Q: How does a nanobody grip a site where greasy side chains lie among charged ones and exposed backbone? It has to cover the hydrophobic parts while giving partners to any polar groups it takes out of water. The target here is a chorismate mutase domain-containing protein.

Target sequence: MPEPKDSIGRQQQIRQEDSAAIDQQIARLEEDIRRLKIDFDIYFNGGSKRAPHEARGRVEAQIKKLSDNRSLNYAQRYLLTSIISRYHSYRELWRRIMKERNEPFF

Starting nanobody: ELQLVESGGGLVQAGGSLTVSCAASGFTFRFWNMGWSRQAPGKERELVAYIAMAGSANYEDTVKGRFTISRDNAKNTLYLQMNSLKPEDTAMYYCARYVGPPGRYAYWGQGTQVTVSG

Here is the predicted structure of the unmutated complex.
């Protein structure tokens, strides 16, 4: 692919590459949340011995990283906000169940 | 105040059917995995059926196809429908509340006797 011939074209190409990287990070976060919910469901229904808190910690770190990224465009910020809202709904249910069972929830 | 109260036991002829029930109180029933265990005279207590918080069920091999565990979260009640009963099903049947997989941590009721004759 030919390189942009002026500084404006090069800057636009860099922004497109950054935006694509952010899109991939958002997609990865959504998939990791889906996996985490499945793993908590397995845990609460007795299919595993340990709650998946390490994976939860990684998801929460991804959320913080994306939330702090000032380069998200409007559409990316809107999508991220909806994903985080859905995650917090799951996390609140998990917290209630673990509290009822006298299990720590960090 | 946490209570599991079993009922519905009795004497039944071989080949017959019986439903036992467990009334739960003092805890948030829908958040817990539940099960039925039984103990015949001179035998160790054994898990018969297990029902997860979300409703999936597992059975001990000798009761599969004959017994059905179910729960009614609105009534805080656990059930065991027992069909095609055999004399070897004779036992005290106990309701149990579990935290994790069956046998990890359990709270037990006082039991209900099921006797299968003939």
């Amino acid at each position: 692919m030919p390189e942009p011939k002026d500084s404006i074209g090069r800057q636009q190409q860099i922004r497109q590459e950054d935006s694509a990287a952010i899109d991939q990070q958002i997609a990865r976060l959504e998939e990791d949340i889906r996996r985490l919910k499945i793993d908590f469901d397995i845990y609460f229904n007795g299919g595993s011995k340990r709650a998946p808190h390490e994976a939860r910690g990684r998801v929460e770190a991804q959320i913080k990283k994306l939330s702090d990224n000032r380069s998200l465009n409007y559409a990316q910020r809107y999508l991220l906000t909806s994903i985080i809202s859905r995650y917090h709904s799951y996390r609140e249910l998990w917290r209630r169940i673990m509290k009822e069972r006298n299990e720590p929830f960090f | 105040e946490l209570q599991l109260v079993e009922s519905g036991g009795g004497l039944v002829q071989a080949g017959g059917s019986l439903t036992v029930s467990c009334a739960a109180s003092g805890f948030t029933f829908r958040f817990w995995n539940m099960g039925w265990s039984r103990q015949a005279p001179g035998k160790e207590r054994e898990l018969v059926a297990y029902i997860a918080m979300a409703g999936s069920a597992n059975y001990e091999d000798t009761v599969k196809g004959r017994f059905t565990i179910s729960r009614d979260n609105a009534k805080n009640t656990l059930y065991l429908q027992m069909n095609s009963l055999k004399p070897e099903d004779t036992a005290m049947y106990y309701c149990a509340r579990y935290v994790g997989p069956p046998g990890r941590y359990a709270y037990w009721g006082q039991g209900t006797q099921v006797t299968v004759s003939g």

A: Every structure and binding outcome here comes from computational prediction, with nothing measured. Numbering runs sequentially along each chain and follows no antibody scheme. The binder's CDR1 loop faces a helical stretch bearing target R96, I97, E100 and R101, while CDR2 lies by target N45. Each round mutates the parent, meaning the best binder so far.

Q: Would M53I, in CDR2, likely compromise the binder's hold on the target?

A: Yes, severely, the prediction says. M53 rests against target I97, and its backbone hydrogen-bonds to target N45. With isoleucine, no reliable binding arrangement emerges. Both residues are hydrophobic, so shape is the likely issue: isoleucine is shorter and branches beside the backbone.

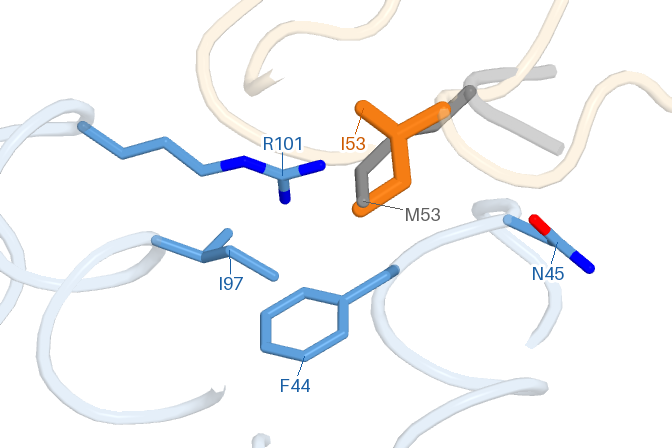
M53I beside target F44, N45, I97 and R101, with the old side chain gray, the new one orange and target residues blue. The close-ups each come from a single predicted structure, whose polar contacts are dashed; the text goes by what most predictions agree on, which may be fewer bonds.

Q: Is binding preserved with F31K and N33W together in CDR1?

A: No, predicted binding is greatly reduced. F31 lies against target R96, I97 and E100, with a backbone hydrogen bond to target R101. N33 hydrogen-bonds to the backbone of target F44 and touches target N45. The variant cannot be placed with confidence, and either the new charge or the new bulk could be responsible.

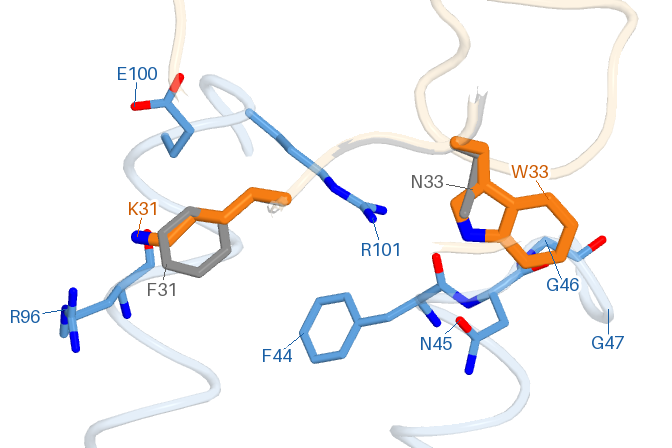
F31K and N33W overlaid on the parent's pose, near target F44, N45, R96, E100 and R101.

Q: Pick the word for binding with N33Q alone: stronger or weaker?

A: Weaker, by a wide predicted margin. Glutamine keeps the amide, yet the modelled complex becomes uncertain. Its extra methylene may carry that amide past the spot where asparagine meets the backbone of target F44.

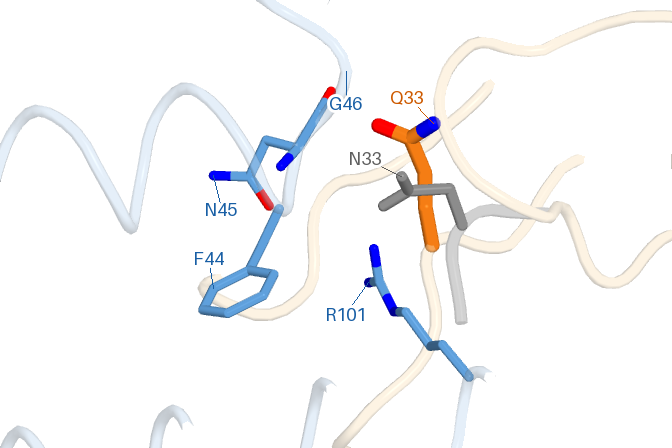
N33Q with target F44, N45, G46 and R101.

Q: Does N33Y raise, lower or preserve binding?

A: It lowers predicted binding sharply. No dependable interface replaces the asparagine's contacts with target F44 and N45. Tyrosine can hydrogen-bond, but from the far end of a ring that is probably too large here.

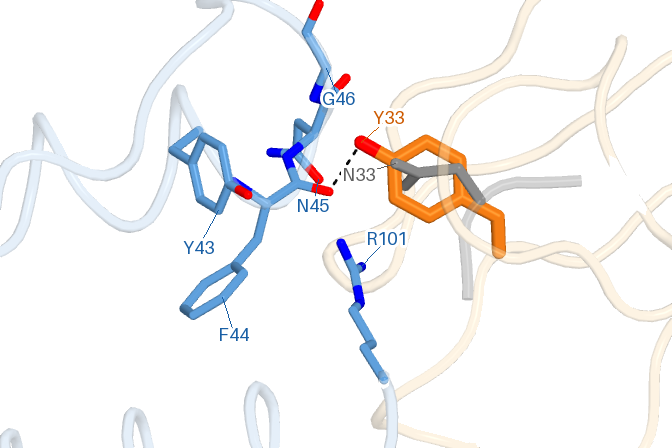
N33Y with target Y43, F44, N45, G46 and R101.

Q: Would F31E be likely to loosen the binder's hold?

A: Yes, a large loss is expected. The ring covering target R96, I97 and E100 is gone, and the binder finds no settled position. A carboxylate is costly to bury against target I97 and may also repel target E100.

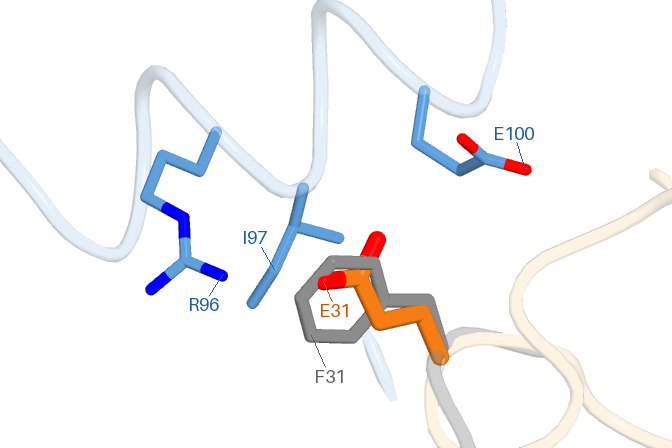
F31E superimposed on the parent's pose, with target R96, I97 and E100.

Q: Is binding preserved with F31L, which stays hydrophobic?

A: No, it falls steeply in the prediction, and no credible complex forms. Leucine presumably cannot match the broad, flat face that phenylalanine offers to target I97 and the carbon stems of target R96 and E100.

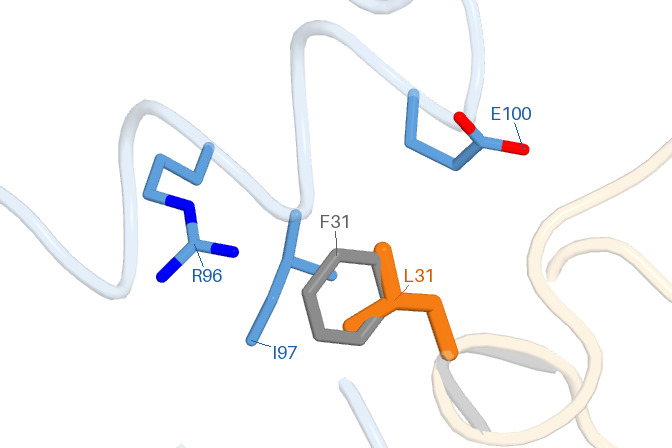
F31L laid over the parent's pose, with target R96, I97 and E100.

Q: Stronger or weaker for M53L?

A: Much weaker, as modelled. Methionine's contact with target I97 gives way to an unresolved interface. Leucine branches farther out than isoleucine but also fails, suggesting that the space suits a slender, flexible chain.

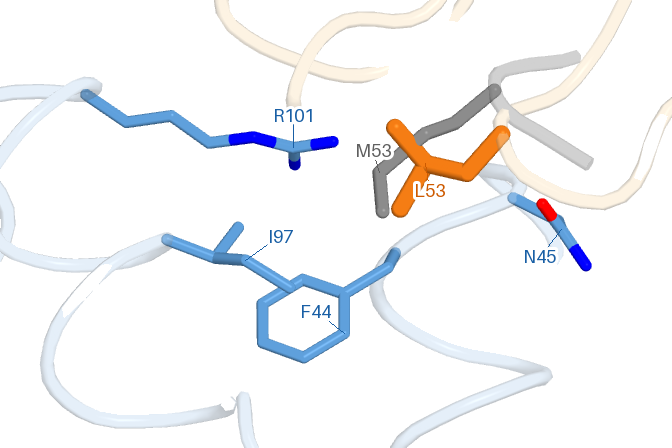
M53L with target F44, N45, I97 and R101.

Q: Say whether A54G, in CDR2, raises, lowers or preserves binding.

A: It raises predicted binding, and this variant becomes the parent. G54 keeps alanine's backbone hydrogen bond to target N45. Meanwhile, binder M53 loses its backbone bond to that residue, and binder P101 eases off target G46. Those contacts do not explain the gain, though glycine may let the loop turn with less strain.

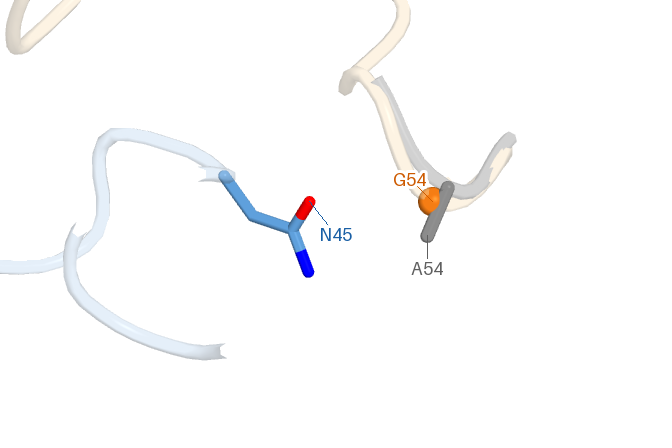
A54G with target N45.

Q: On this new parent, would F27G in CDR1 likely compromise the hold?

A: Yes, the computed hold is far poorer. F27 only grazes target E100, yet without it the binder has no convincing placement. Direct contact hardly accounts for that, so the ring may instead support the shape of CDR1.

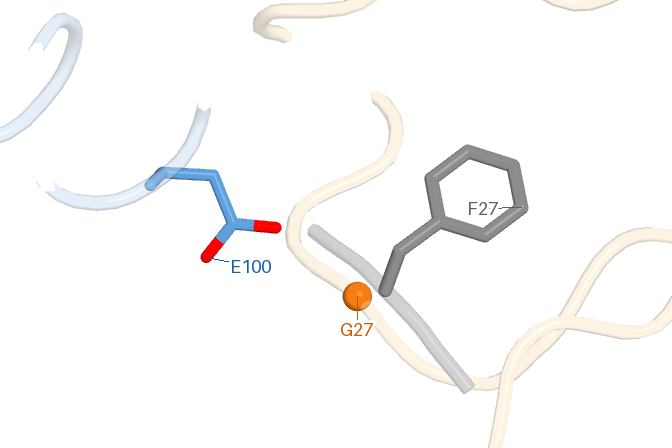
F27G overlaid on the parent's pose, with target E100.

Q: Is binding preserved with N33Q now that G54 is present?

A: No, a large drop is again predicted. The parent's contacts with target F44 and N45 have no trustworthy counterpart in the variant. Whatever freedom glycine gives CDR2, it apparently does not accommodate a longer amide in CDR1.

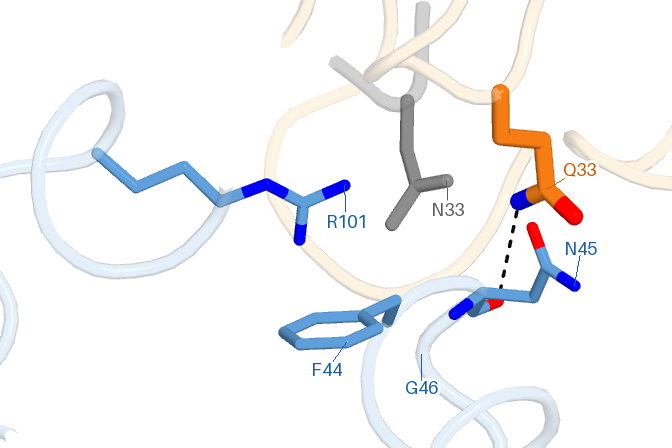
N33Q in the G54 background, with target F44, N45, G46 and R101.

Q: And M53L on this parent: stronger or weaker?

A: Far weaker, by prediction. M53 now just leans on target I97, but leucine still leaves the docking uncertain. Since the parent already lacks the backbone bond from M53 to target N45, side-chain fit seems to be what matters.

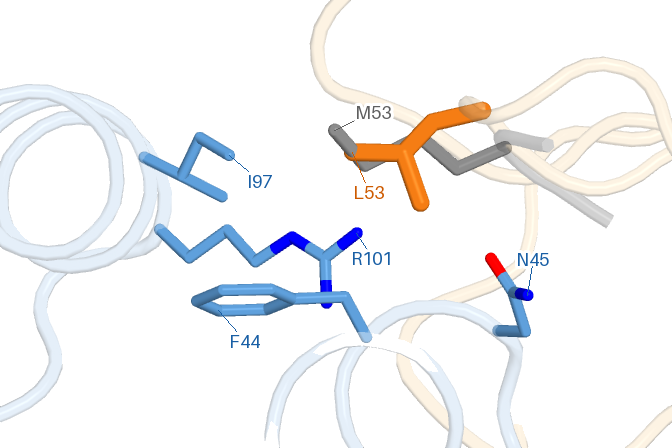
M53L in the G54 background, with target F44, N45, I97 and R101.

Q: Does T28S, in CDR1, raise, lower or preserve binding?

A: It lowers predicted binding, though less drastically. T28 sits against target E100 and hydrogen-bonds to it through both backbone and side chain. Serine keeps the packing and side-chain bond but loses the backbone bond, and binder W32 also loses its hydrogen bond and packing with target E100. Threonine's methyl group may help keep this loop aligned.

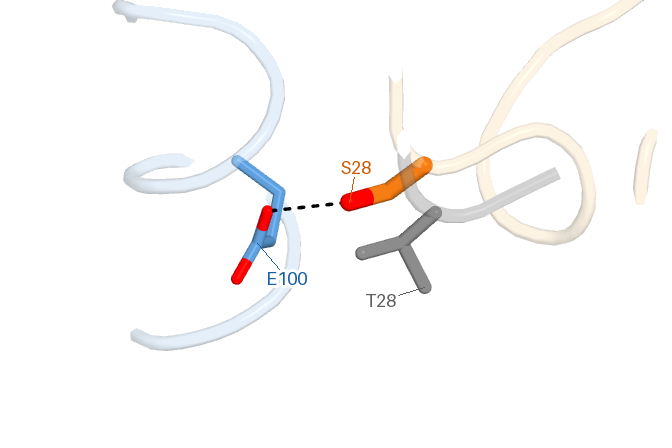
T28S with target E100.

Q: Would W32E, also in CDR1, likely weaken the grip?

A: Yes, it is expected to weaken greatly. W32 hydrogen-bonds to target E100 and lies against both it and target R101, whereas glutamate yields no reliable complex. An acid might pair with the arginine, but it gives up the indole's surface and hydrogen-bond donor and probably repels target E100.

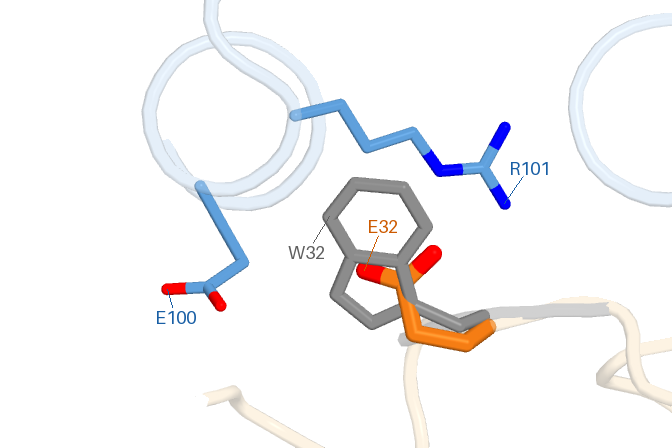
W32E superimposed on the parent's pose, with target E100 and R101.

Q: Does binding survive M53I in the G54 parent?

A: No, it is heavily reduced in the prediction. The binder's position becomes doubtful, as it does with alanine at 54. A branched chain seems unable to reproduce methionine's fit against target I97 in either setting.

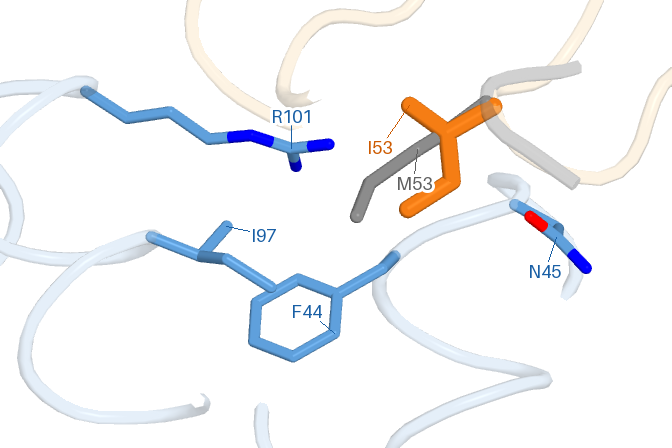
M53I in the G54 background, with target F44, N45, I97 and R101.

Q: Which word fits M53E, stronger or weaker?

A: Weaker, and the computed loss is large. No clear binding mode remains. Glutamate has roughly methionine's reach, but it would bring a water-loving charge to the hydrocarbon of target I97, so length alone appears insufficient.

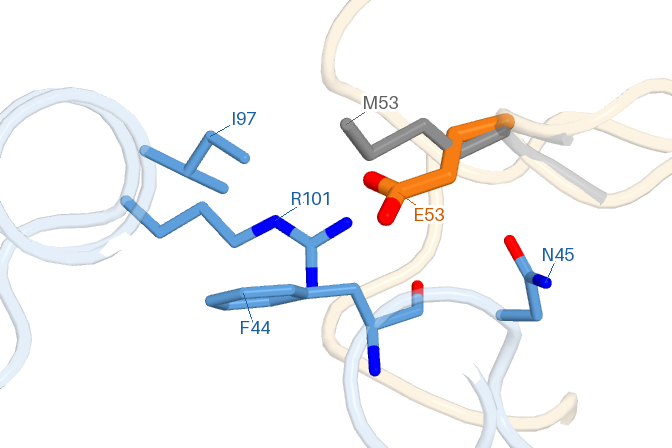
M53E laid over the parent's pose, with target F44, N45, I97 and R101.

Q: Indicate whether F31G raises, lowers or preserves binding.

A: It lowers expected binding drastically. Glycine leaves no side chain to cover target R96, I97 and E100, and the interface is no longer well defined. Together with the glutamate and leucine results, this points to a need for the aromatic ring.

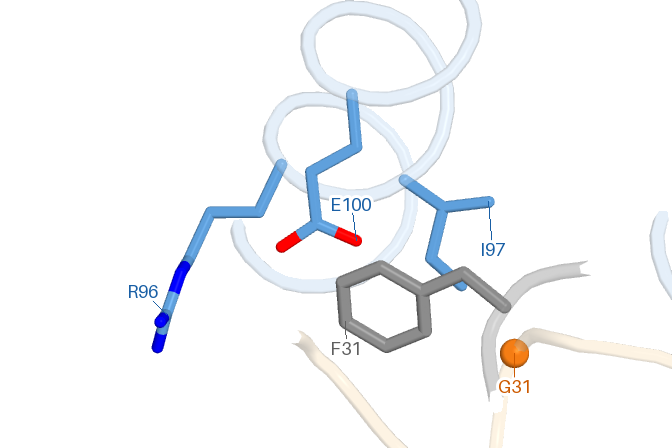
F31G with target R96, I97 and E100.

Q: Would F27K, together with P101S in CDR3, likely compromise the hold?

A: Yes, badly, according to the prediction. In the parent, F27 brushes target E100, and P101 skims target G46, S48 and K49. Such light contacts do not explain why the variant lacks a dependable fit. The F27G result makes loss of the ring a suspect, but neither mutation is tested alone.

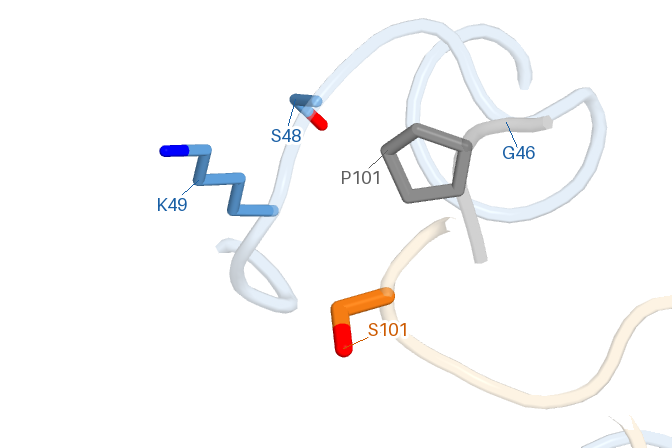
P101S, from the double variant overlaid on the parent's pose, with target G46, S48 and K49.

Q: Is binding preserved with N58K in CDR2 plus P101G?

A: Preserved and improved, as predicted, so both join G54 in the parent. Binder position 58 makes no lasting target contact as either asparagine or lysine. G101 only brushes target G46, where proline also skims target S48 and K49. The contacts leave the gain unexplained. A more flexible CDR3 or an altered surface charge could contribute, and neither mutation can take sole credit.

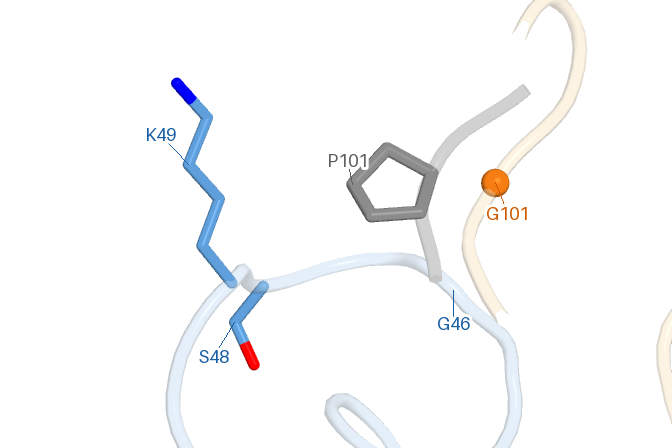
P101G with target G46, S48 and K49.

Q: With those carried forward, is T28V stronger or weaker?

A: Stronger in the prediction, and it is kept. Valine gives up threonine's side-chain hydrogen bond to target E100 but retains the backbone bond and the packing, while binder M53 gains contact with target F44. Serine keeps threonine's hydroxyl and valine keeps its branched shape, so their opposite outcomes suggest that shape counts for more here.

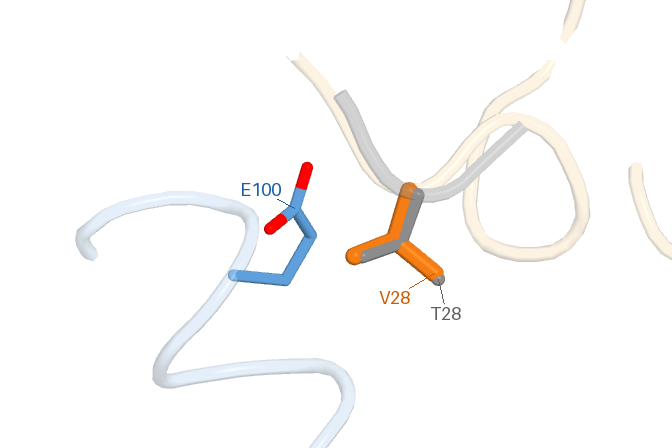
T28V with target E100.

Q: Which design comes out best overall?

A: The one carrying T28V, A54G, N58K and P101G, which is predicted to bind far better than the start, through a confidently modelled interface.

Its sequence: ELQLVESGGGLVQAGGSLTVSCAASGFVFRFWNMGWSRQAPGKERELVAYIAMGGSAKYEDTVKGRFTISRDNAKNTLYLQMNSLKPEDTAMYYCARYVGGPGRYAYWGQGTQVTVSG

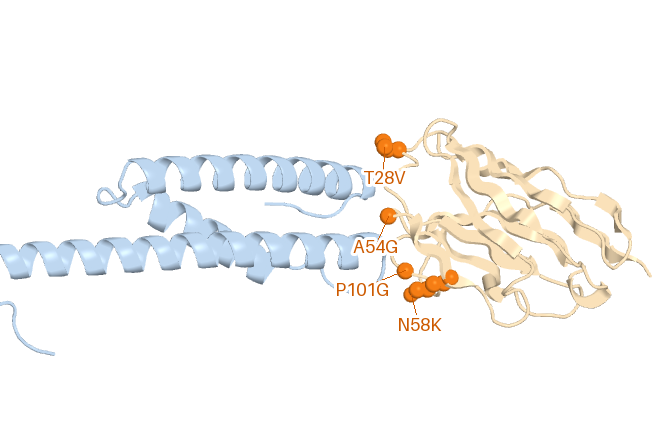
The whole final complex, with the target pale blue, the binder pale orange and side chains that differ from the start as orange spheres.

Q: What does this target want from a binder?

A: The predictions favor aromatic side chains in CDR1 against the target's helical surface. In the best design, binder F31 covers target L93, R96, I97 and E100, while binder W32 lies along target E100 and R101 and hydrogen-bonds to the former. Beside them, position 28 does best with small, branched valine, and F27 seems worth keeping as support.

Around target F44 and N45, the predictions favor a close fit from the binder: the short amide of N33, the unbranched hydrophobic chain of M53 touching target F44 and I97, and small A52 and G54 against target N45. Binder Y50 also hydrogen-bonds to the backbone of target N45, and binder R104 rests on target K49, though no round tests either. Binder K58 and G101 are supported only as a pair.

The changes to avoid, on these predictions, are acids at binder positions 31, 32 and 53, branching at 53, longer or bulkier residues at 33, serine at 28, and loss of the rings at 27 and 31. At this site, even a chemically similar replacement can carry a large predicted cost when its shape differs.